Q: The target is a pyridoxamine 5'-phosphate oxidase N-terminal domain-containing protein.

Target sequence: MGDKLEQFSKQKYINLETYKRDNTPIKTPVWFVIDNDLIYIITRESTGKVKRLKNNQNVRIVPCSFKGEIKSEWVNGKAEKITGSESDRVIKIRKKKYGFAARLSGLFTSQKGNLVVYSIDLTN

Starting binder: MSEDELIKLIRKVLKKYSNSSKEIVEKKLTELFKSKKAKVSKDDFDFLVNSFFLYKKGKFKFPEN

This is the structural model for those sequences.
């Protein structure tokens, strides 16, 4: 666990692979945070990745560039929706990590809806 | 100046130079930030420019975080 997590330290982006019902992989660069040896992503409830995660919680992640260029080896994981105080804490960590960039992203997104948090437990 | 005010100014620059090259957009954003004494990190600046040009192409699928 610690060795697999090490490749994500000091990284800004991960490529998140989720799956359609027909198992077609969809890769999207996402922001993430590390807390208590777990990786968390924060996204909007009405996105395609949330729809896919409701059907299939298995994921793969890897550090990547802004445009999705892979920097390391893919790692398997299992995503779990997080609510309550853990979710609130993670959202605060994300705000600290990305700060002004999170504000800038609003220039280019039309998506609305509640934020949802997923933990990703790395499996191999 | 507030971040909301800076965001509004950034939007105006992006709109005005929407058909310009990446280099021209970068120059105009740099001029804006210097004139307003806005502290914008290199990472945030690069994020802004890259996102804009992906957005113009309809390819911006950024994390919506």
């Amino acid at each position: 666990m610690g060795d697999k997590l090490e490749q994500f330290s000091k990284q800004k982006y991960i490529n998140l692979e989720t799956y359609k019902r027909d198992n077609t992989p969809i890769k999207t660069p996402v922001w993430f945070v590390i807390d208590n040896d777990l990786i968390y992503i924060i996204t909007r409830e009405s996105t395609g990745k949330v729809k896919r995660l409701k059907n299939n919680q298995n994921v793969r992640i890897v550090p990547c560039s802004f445009k999705g260029e892979i920097k390391s080896e893919w790692v398997n994981g299992k995503a779990e929706k997080i609510t309550g105080s853990e979710s609130d804490r993670v959202i605060k960590i994300r705000k600290k990590k990305y700060g002004f960039a999170a504000r800038l992203s609003g220039l280019f997104t039309s998506q609305k809806g509640n934020l949802v948090v997923y933990s990703i437990d790395l499996t191999n | 100046m507030s971040e909301d005010e800076l965001i509004k100014l950034i939007r105006k620059v992006l709109k005005k130079y929407s058909n310009s090259s990446k280099e021209i957009v970068e120059k105009k954003l740099t001029e804006l930030f210097k004139s307003k004494k806005a502290k914008v990190s290199k990472d945030d600046f690069d994020f802004l420019v890259n996102s804009f040009f992906l957005y113009k192409k309809g390819k911006f699928k950024f994390p919506e975080n």

A: All structures and changes in binding described here come from computation, not from measurement.

Q: What happens on mutating the binder's aspartate 4 to glycine, in helix 1?

A: The mutation is predicted to be neutral and is not kept. Asp4 forms a salt bridge with target Arg103, which glycine hardly reaches, so that charge pair seems dispensable.

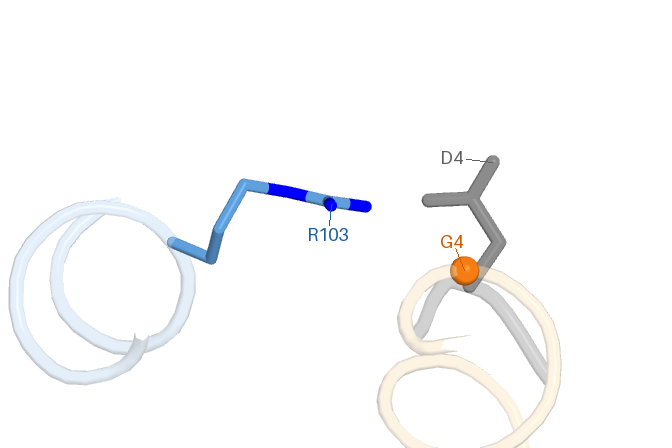
Aspartate 4 to glycine beside target Arg103, with the old side chain gray, the new one orange and target residues blue. Throughout, dashed lines are the polar contacts of just the one model drawn; the text counts only contacts that most of the models share.

Q: And phenylalanine 47 to glutamine, in helix 3?

A: This variant is predicted to bind far worse. Phe47 lies against the target's Trp31, Phe66, Ala101, Leu104 and Ser105, whereas with glutamine the binder cannot be placed reliably. A polar amide is probably a poor match for that largely hydrophobic surface.

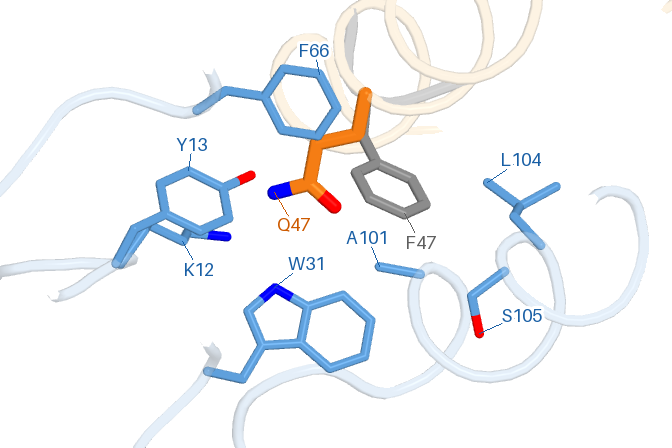
Phenylalanine 47 to glutamine, laid onto the parent's pose, with target Trp31, Phe66 and Leu104.

Q: What about phenylalanine 47 to methionine?

A: The modelled interface deteriorates. Methionine still meets target Phe66, Ala101 and Leu104 but loses Trp31 and Ser105, and contacts shift elsewhere. A flexible hydrophobic chain appears to replace the ring only in part.

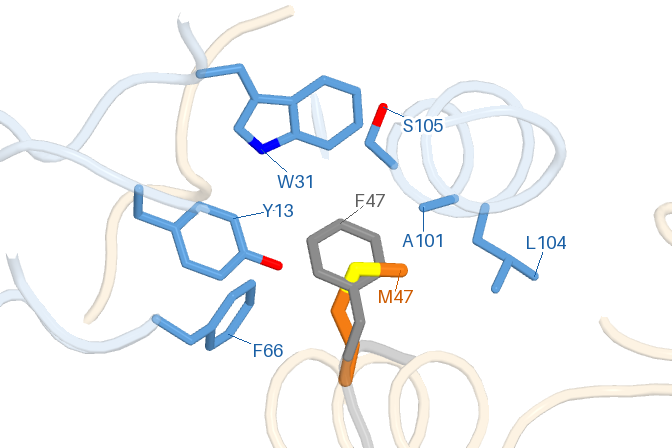
Phenylalanine 47 to methionine among target Trp31, Phe66, Ala101, Leu104 and Ser105.

Q: How does isoleucine 10 to leucine, in helix 1, fare?

A: It is predicted to be deleterious. Both residues only graze target Phe100, Leu104 and Leu107, so the local contacts do not explain it. The effect may be indirect: binder Asp44 loses target Phe100, and binder Phe62 loses target Tyr13 and Trp31.

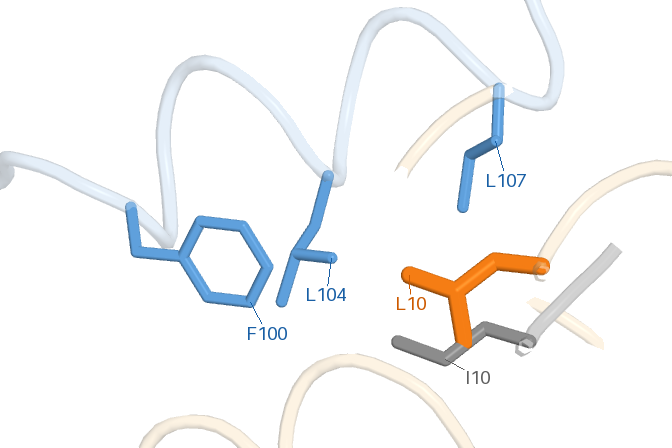
Isoleucine 10 to leucine near target Phe100, Leu104 and Leu107.

Q: What does aspartate 44 to phenylalanine do in helix 3?

A: The modelled interface deteriorates sharply. Asp44 rests against target Phe100, but the variant has no dependable bound arrangement. Despite the aromatic neighbour, there may be too little room for a ring.

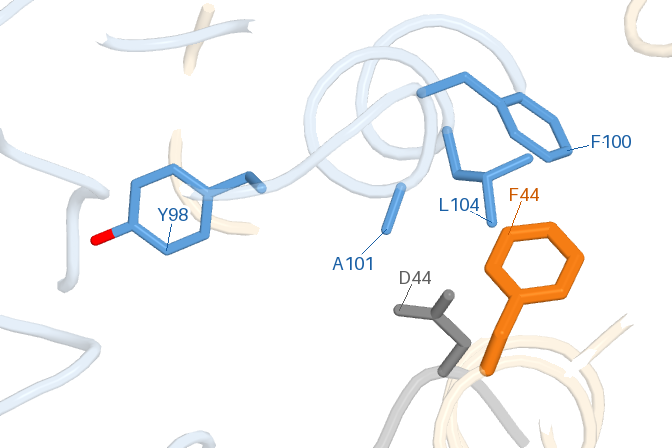
Aspartate 44 to phenylalanine with target Tyr98, Phe100, Ala101 and Leu104.

Q: And asparagine 65 to histidine, at the binder's C-terminus?

A: The prediction is neutral, so the parent sequence stays. Asn65 only brushes target Thr43, while histidine makes a backbone hydrogen bond to target Lys49 and touches Thr109 and Lys112. Binder Phe60 and Phe62 lose aromatic contacts, which may cancel the gain.

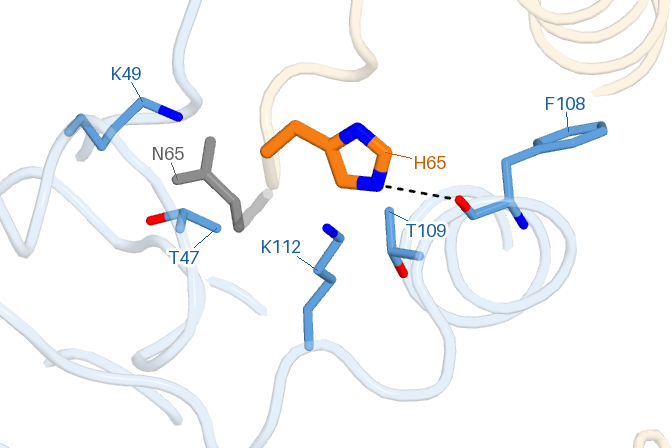
Asparagine 65 to histidine, the old binder laid onto the new pose, with target Lys49, Thr109 and Lys112.

Q: Back in helix 1, what about isoleucine 10 to phenylalanine?

A: That is predicted to be strongly deleterious. Ile10 sits at the fringe of target Phe100, Leu104 and Leu107, and phenylalanine leaves the binding mode uncertain. Together with the leucine variant, this suggests that isoleucine's shape matters, perhaps for the binder's own packing.

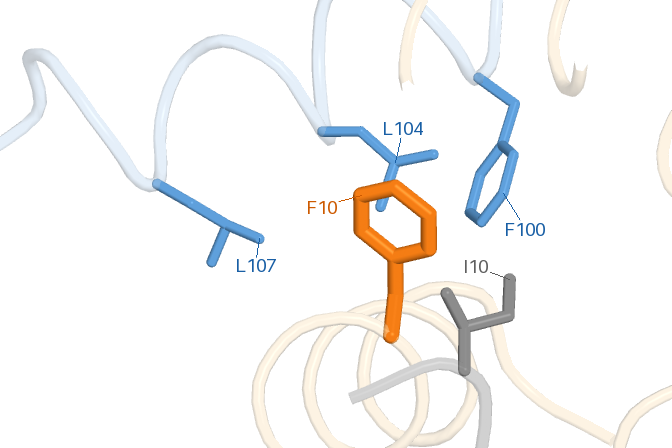
Isoleucine 10 to phenylalanine near target Phe100, Leu104 and Leu107.

Q: And leucine 14 to glutamate, one turn along?

A: The variant is predicted to bind much worse. Leu14 contacts target Phe108, and no convincing complex emerges with glutamate. The likely cost is putting a charge where a hydrophobic side chain covers an aromatic ring.

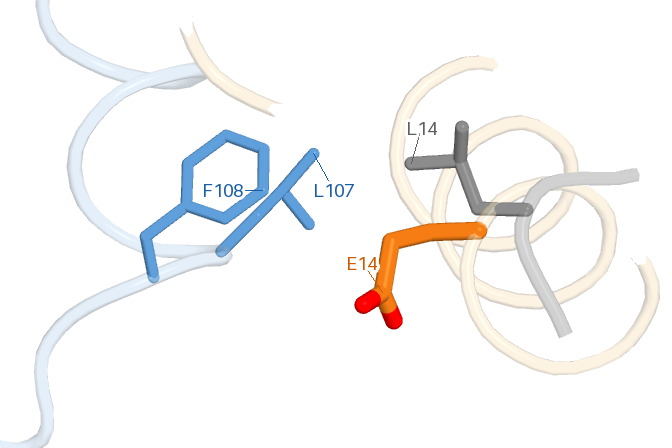
Leucine 14 to glutamate beside target Leu107 and Phe108.

Q: What comes of aspartate 44 to tryptophan?

A: The modelled interface deteriorates greatly. The parent's fit, with Asp44 against target Phe100, gives way to an unreliable placement. As with phenylalanine, excess bulk is a plausible cause, though the lost charge could also matter.

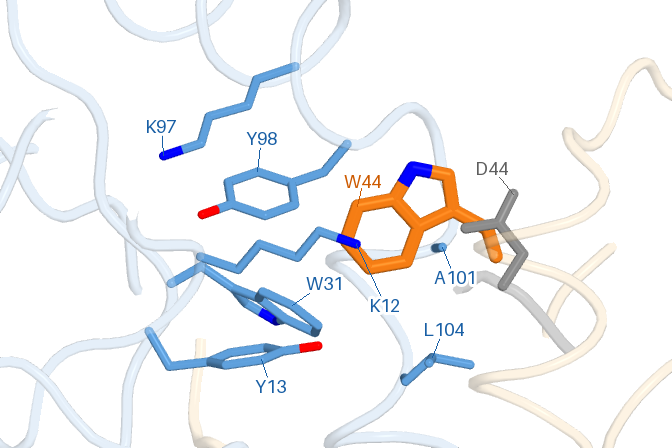
Aspartate 44 to tryptophan with target Lys12, Tyr13, Trp31 and Tyr98.

Q: How about leucine 6 to phenylalanine, in helix 1?

A: It is predicted to bind worse. Either side chain touches target Phe100, but in the binder's C-terminal loop Phe62 trades target Tyr13 and Trp31 for Phe108, and binder Pro63 gains contacts. The larger ring may alter how the binder sits.

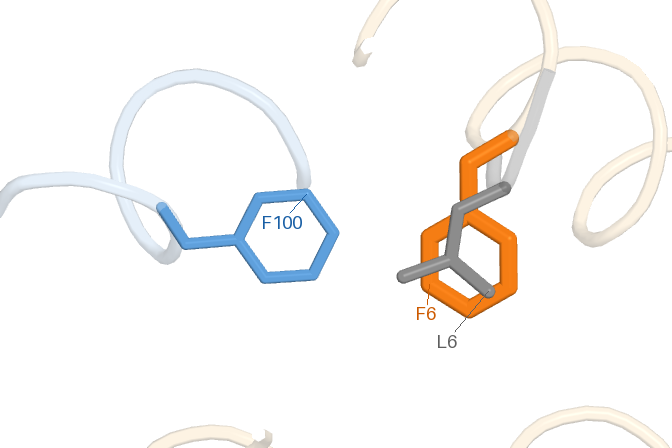
Leucine 6 to phenylalanine beside target Phe100.

Q: What is the effect of phenylalanine 47 to leucine?

A: This mutation is predicted to be deleterious. Leucine keeps target Phe66 and Ala101 but loses Trp31, Leu104 and Ser105. Like methionine, it suggests that hydrophobicity is not enough without the ring's breadth.

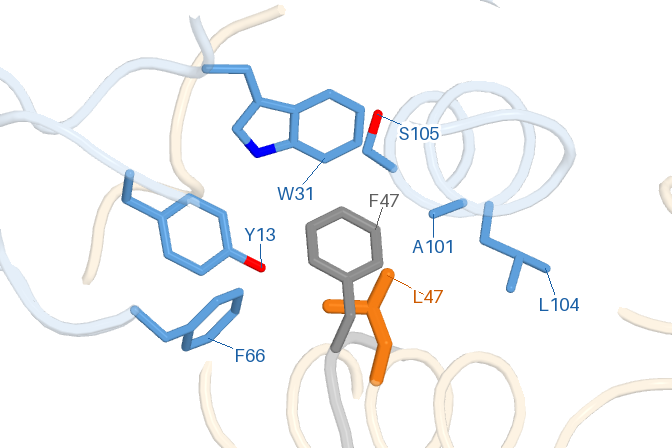
Phenylalanine 47 to leucine among target Trp31, Phe66, Ala101, Leu104 and Ser105.

Q: And phenylalanine 62 to leucine, in the C-terminal loop?

A: The variant is predicted to bind about as well and is not kept. Phe62 contacts target Tyr13, Trp31 and Phe66, while leucine meets Ser105 and Thr109 instead. Binder Pro63 picks up target Tyr13, so the loop seems able to compensate.

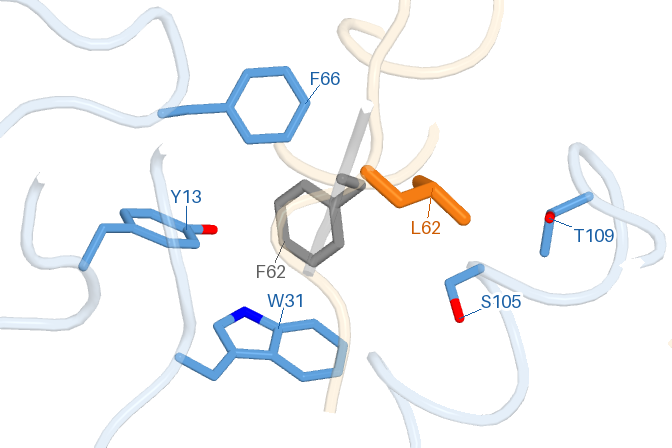
Phenylalanine 62 to leucine with target Tyr13, Trp31, Phe66, Ser105 and Thr109.

Q: In the same loop, what about glutamate 64 to glycine?

A: The modelled interface improves, and this variant becomes the parent sequence. Neither residue has more than glancing contact with the target. However, binder Lys61 now reaches target Thr28, and binder Pro63 gains target Tyr13 and Phe66. Lost are binder Asp43's salt bridge to target Lys12 and the contacts of binder Asp44 and Phe60 with target Phe100 and Phe108, respectively. Glycine allows backbone angles that other residues disfavor, which may let its neighbours settle better.

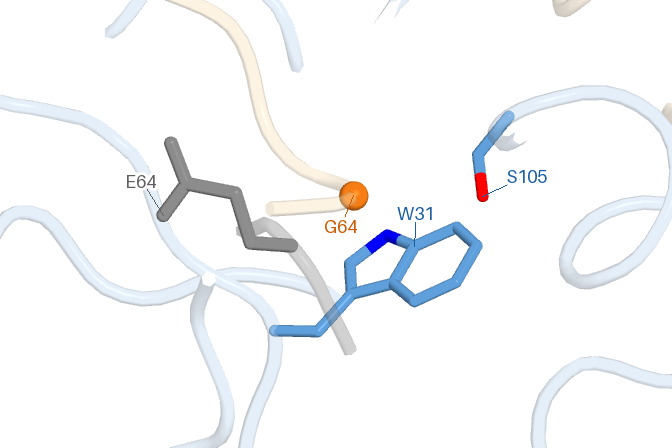
Glutamate 64 to glycine, the old binder laid onto the new pose, with target Trp31 and Ser105.

Q: On that parent, how does asparagine 50 to phenylalanine fare in helix 3?

A: It is predicted to bind worse. Asn50 touches target Phe66, and the ring adds Lys67. Yet binder Phe47 loses target Trp31 and Ala101, and binder Leu54 loses target Phe66, so the added bulk seems to disturb more valuable packing.

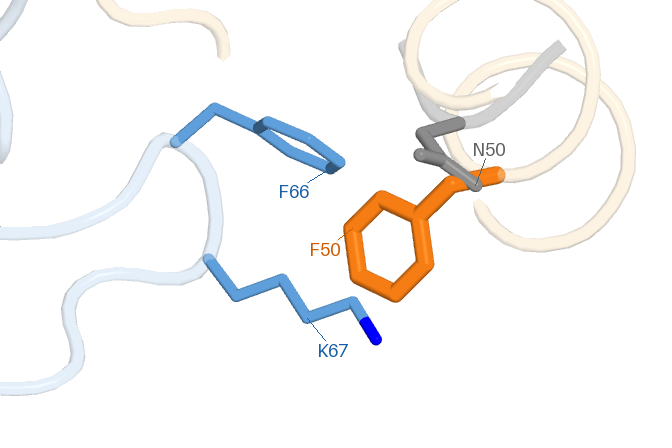
Asparagine 50 to phenylalanine beside target Phe66 and Lys67.

Q: And asparagine 50 to tyrosine?

A: Again the modelled interface deteriorates. Tyrosine also spans target Phe66 and Lys67, while binder Phe47 parts from target Trp31 and binder Leu54 from target Phe66. A new salt bridge between binder Asp44 and target Lys12 apparently does not make up for that.

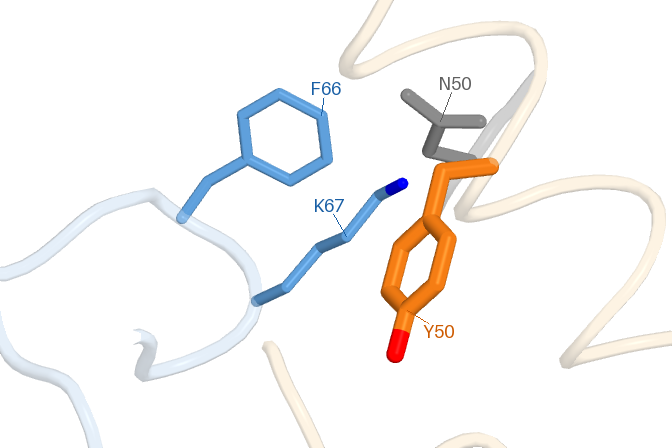
Asparagine 50 to tyrosine beside target Phe66 and Lys67.

Q: What does isoleucine 7 to leucine do in helix 1?

A: It is predicted to be neutral, leaving the parent sequence unchanged. Both side chains lie against target Phe100, Arg103, Leu104 and Leu107, so this patch seems to accept either aliphatic shape.

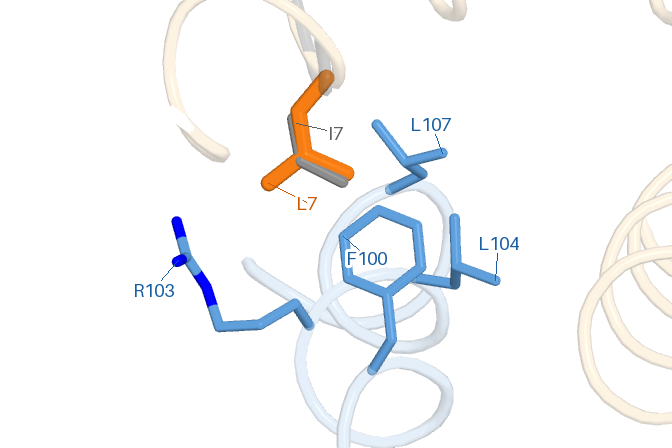
Isoleucine 7 to leucine with target Phe100, Arg103, Leu104 and Leu107.

Q: What about asparagine 65 to threonine?

A: The mutation is predicted to be beneficial and is carried forward. In the Gly64 parent, Asn65 makes backbone hydrogen bonds to target Thr43 and Lys49 and touches Thr109. Threonine retains the Thr43 bond and the Thr109 contact but drops the Lys49 bond, so the contacts do not account for the gain.

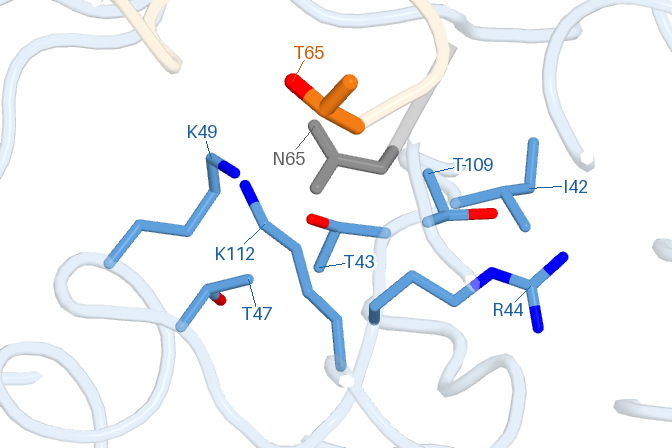
Asparagine 65 to threonine with target Thr43, Lys49 and Thr109.

Q: Which design is best overall?

A: The one combining glutamate 64 to glycine with asparagine 65 to threonine. It is predicted to bind far better than the starting binder, and its interface is modelled with confidence.

Final sequence: MSEDELIKLIRKVLKKYSNSSKEIVEKKLTELFKSKKAKVSKDDFDFLVNSFFLYKKGKFKFPGT

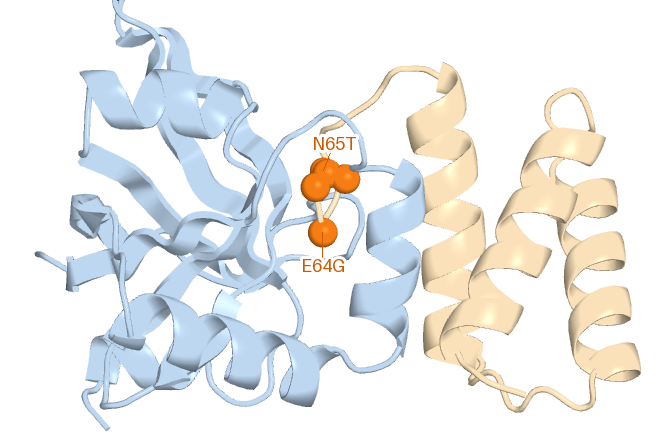
The whole final complex, target pale blue and binder pale orange, with side chains that differ from the start as orange spheres.

Q: What does this target want from a binder?

A: The predictions favor hydrophobic cover for the target helix bearing Phe100, Leu104, Leu107 and Phe108, and for nearby Trp31 and Phe66. Binder Phe47 bridges the two areas and is preferred to methionine, leucine and especially glutamine. In the binder's helix 1, they favor leucine at 6 and 14, isoleucine at 10, and isoleucine or leucine at 7, while the salt bridge from Asp4 looks optional. Binder Leu48, Ser51, Phe52 and Tyr55 also surround target Phe108, though no variant tests them.

In the binder's loop, the predictions favor Gly64 and Thr65, with Pro63 set against target Tyr13, Pro29, Trp31 and Phe66. Binder position 62 tolerates leucine, at least in the starting sequence. They disfavor glutamate at binder position 14 and aromatic rings at 6, 10, 44 and 50, even though the target surface is itself rich in aromatics.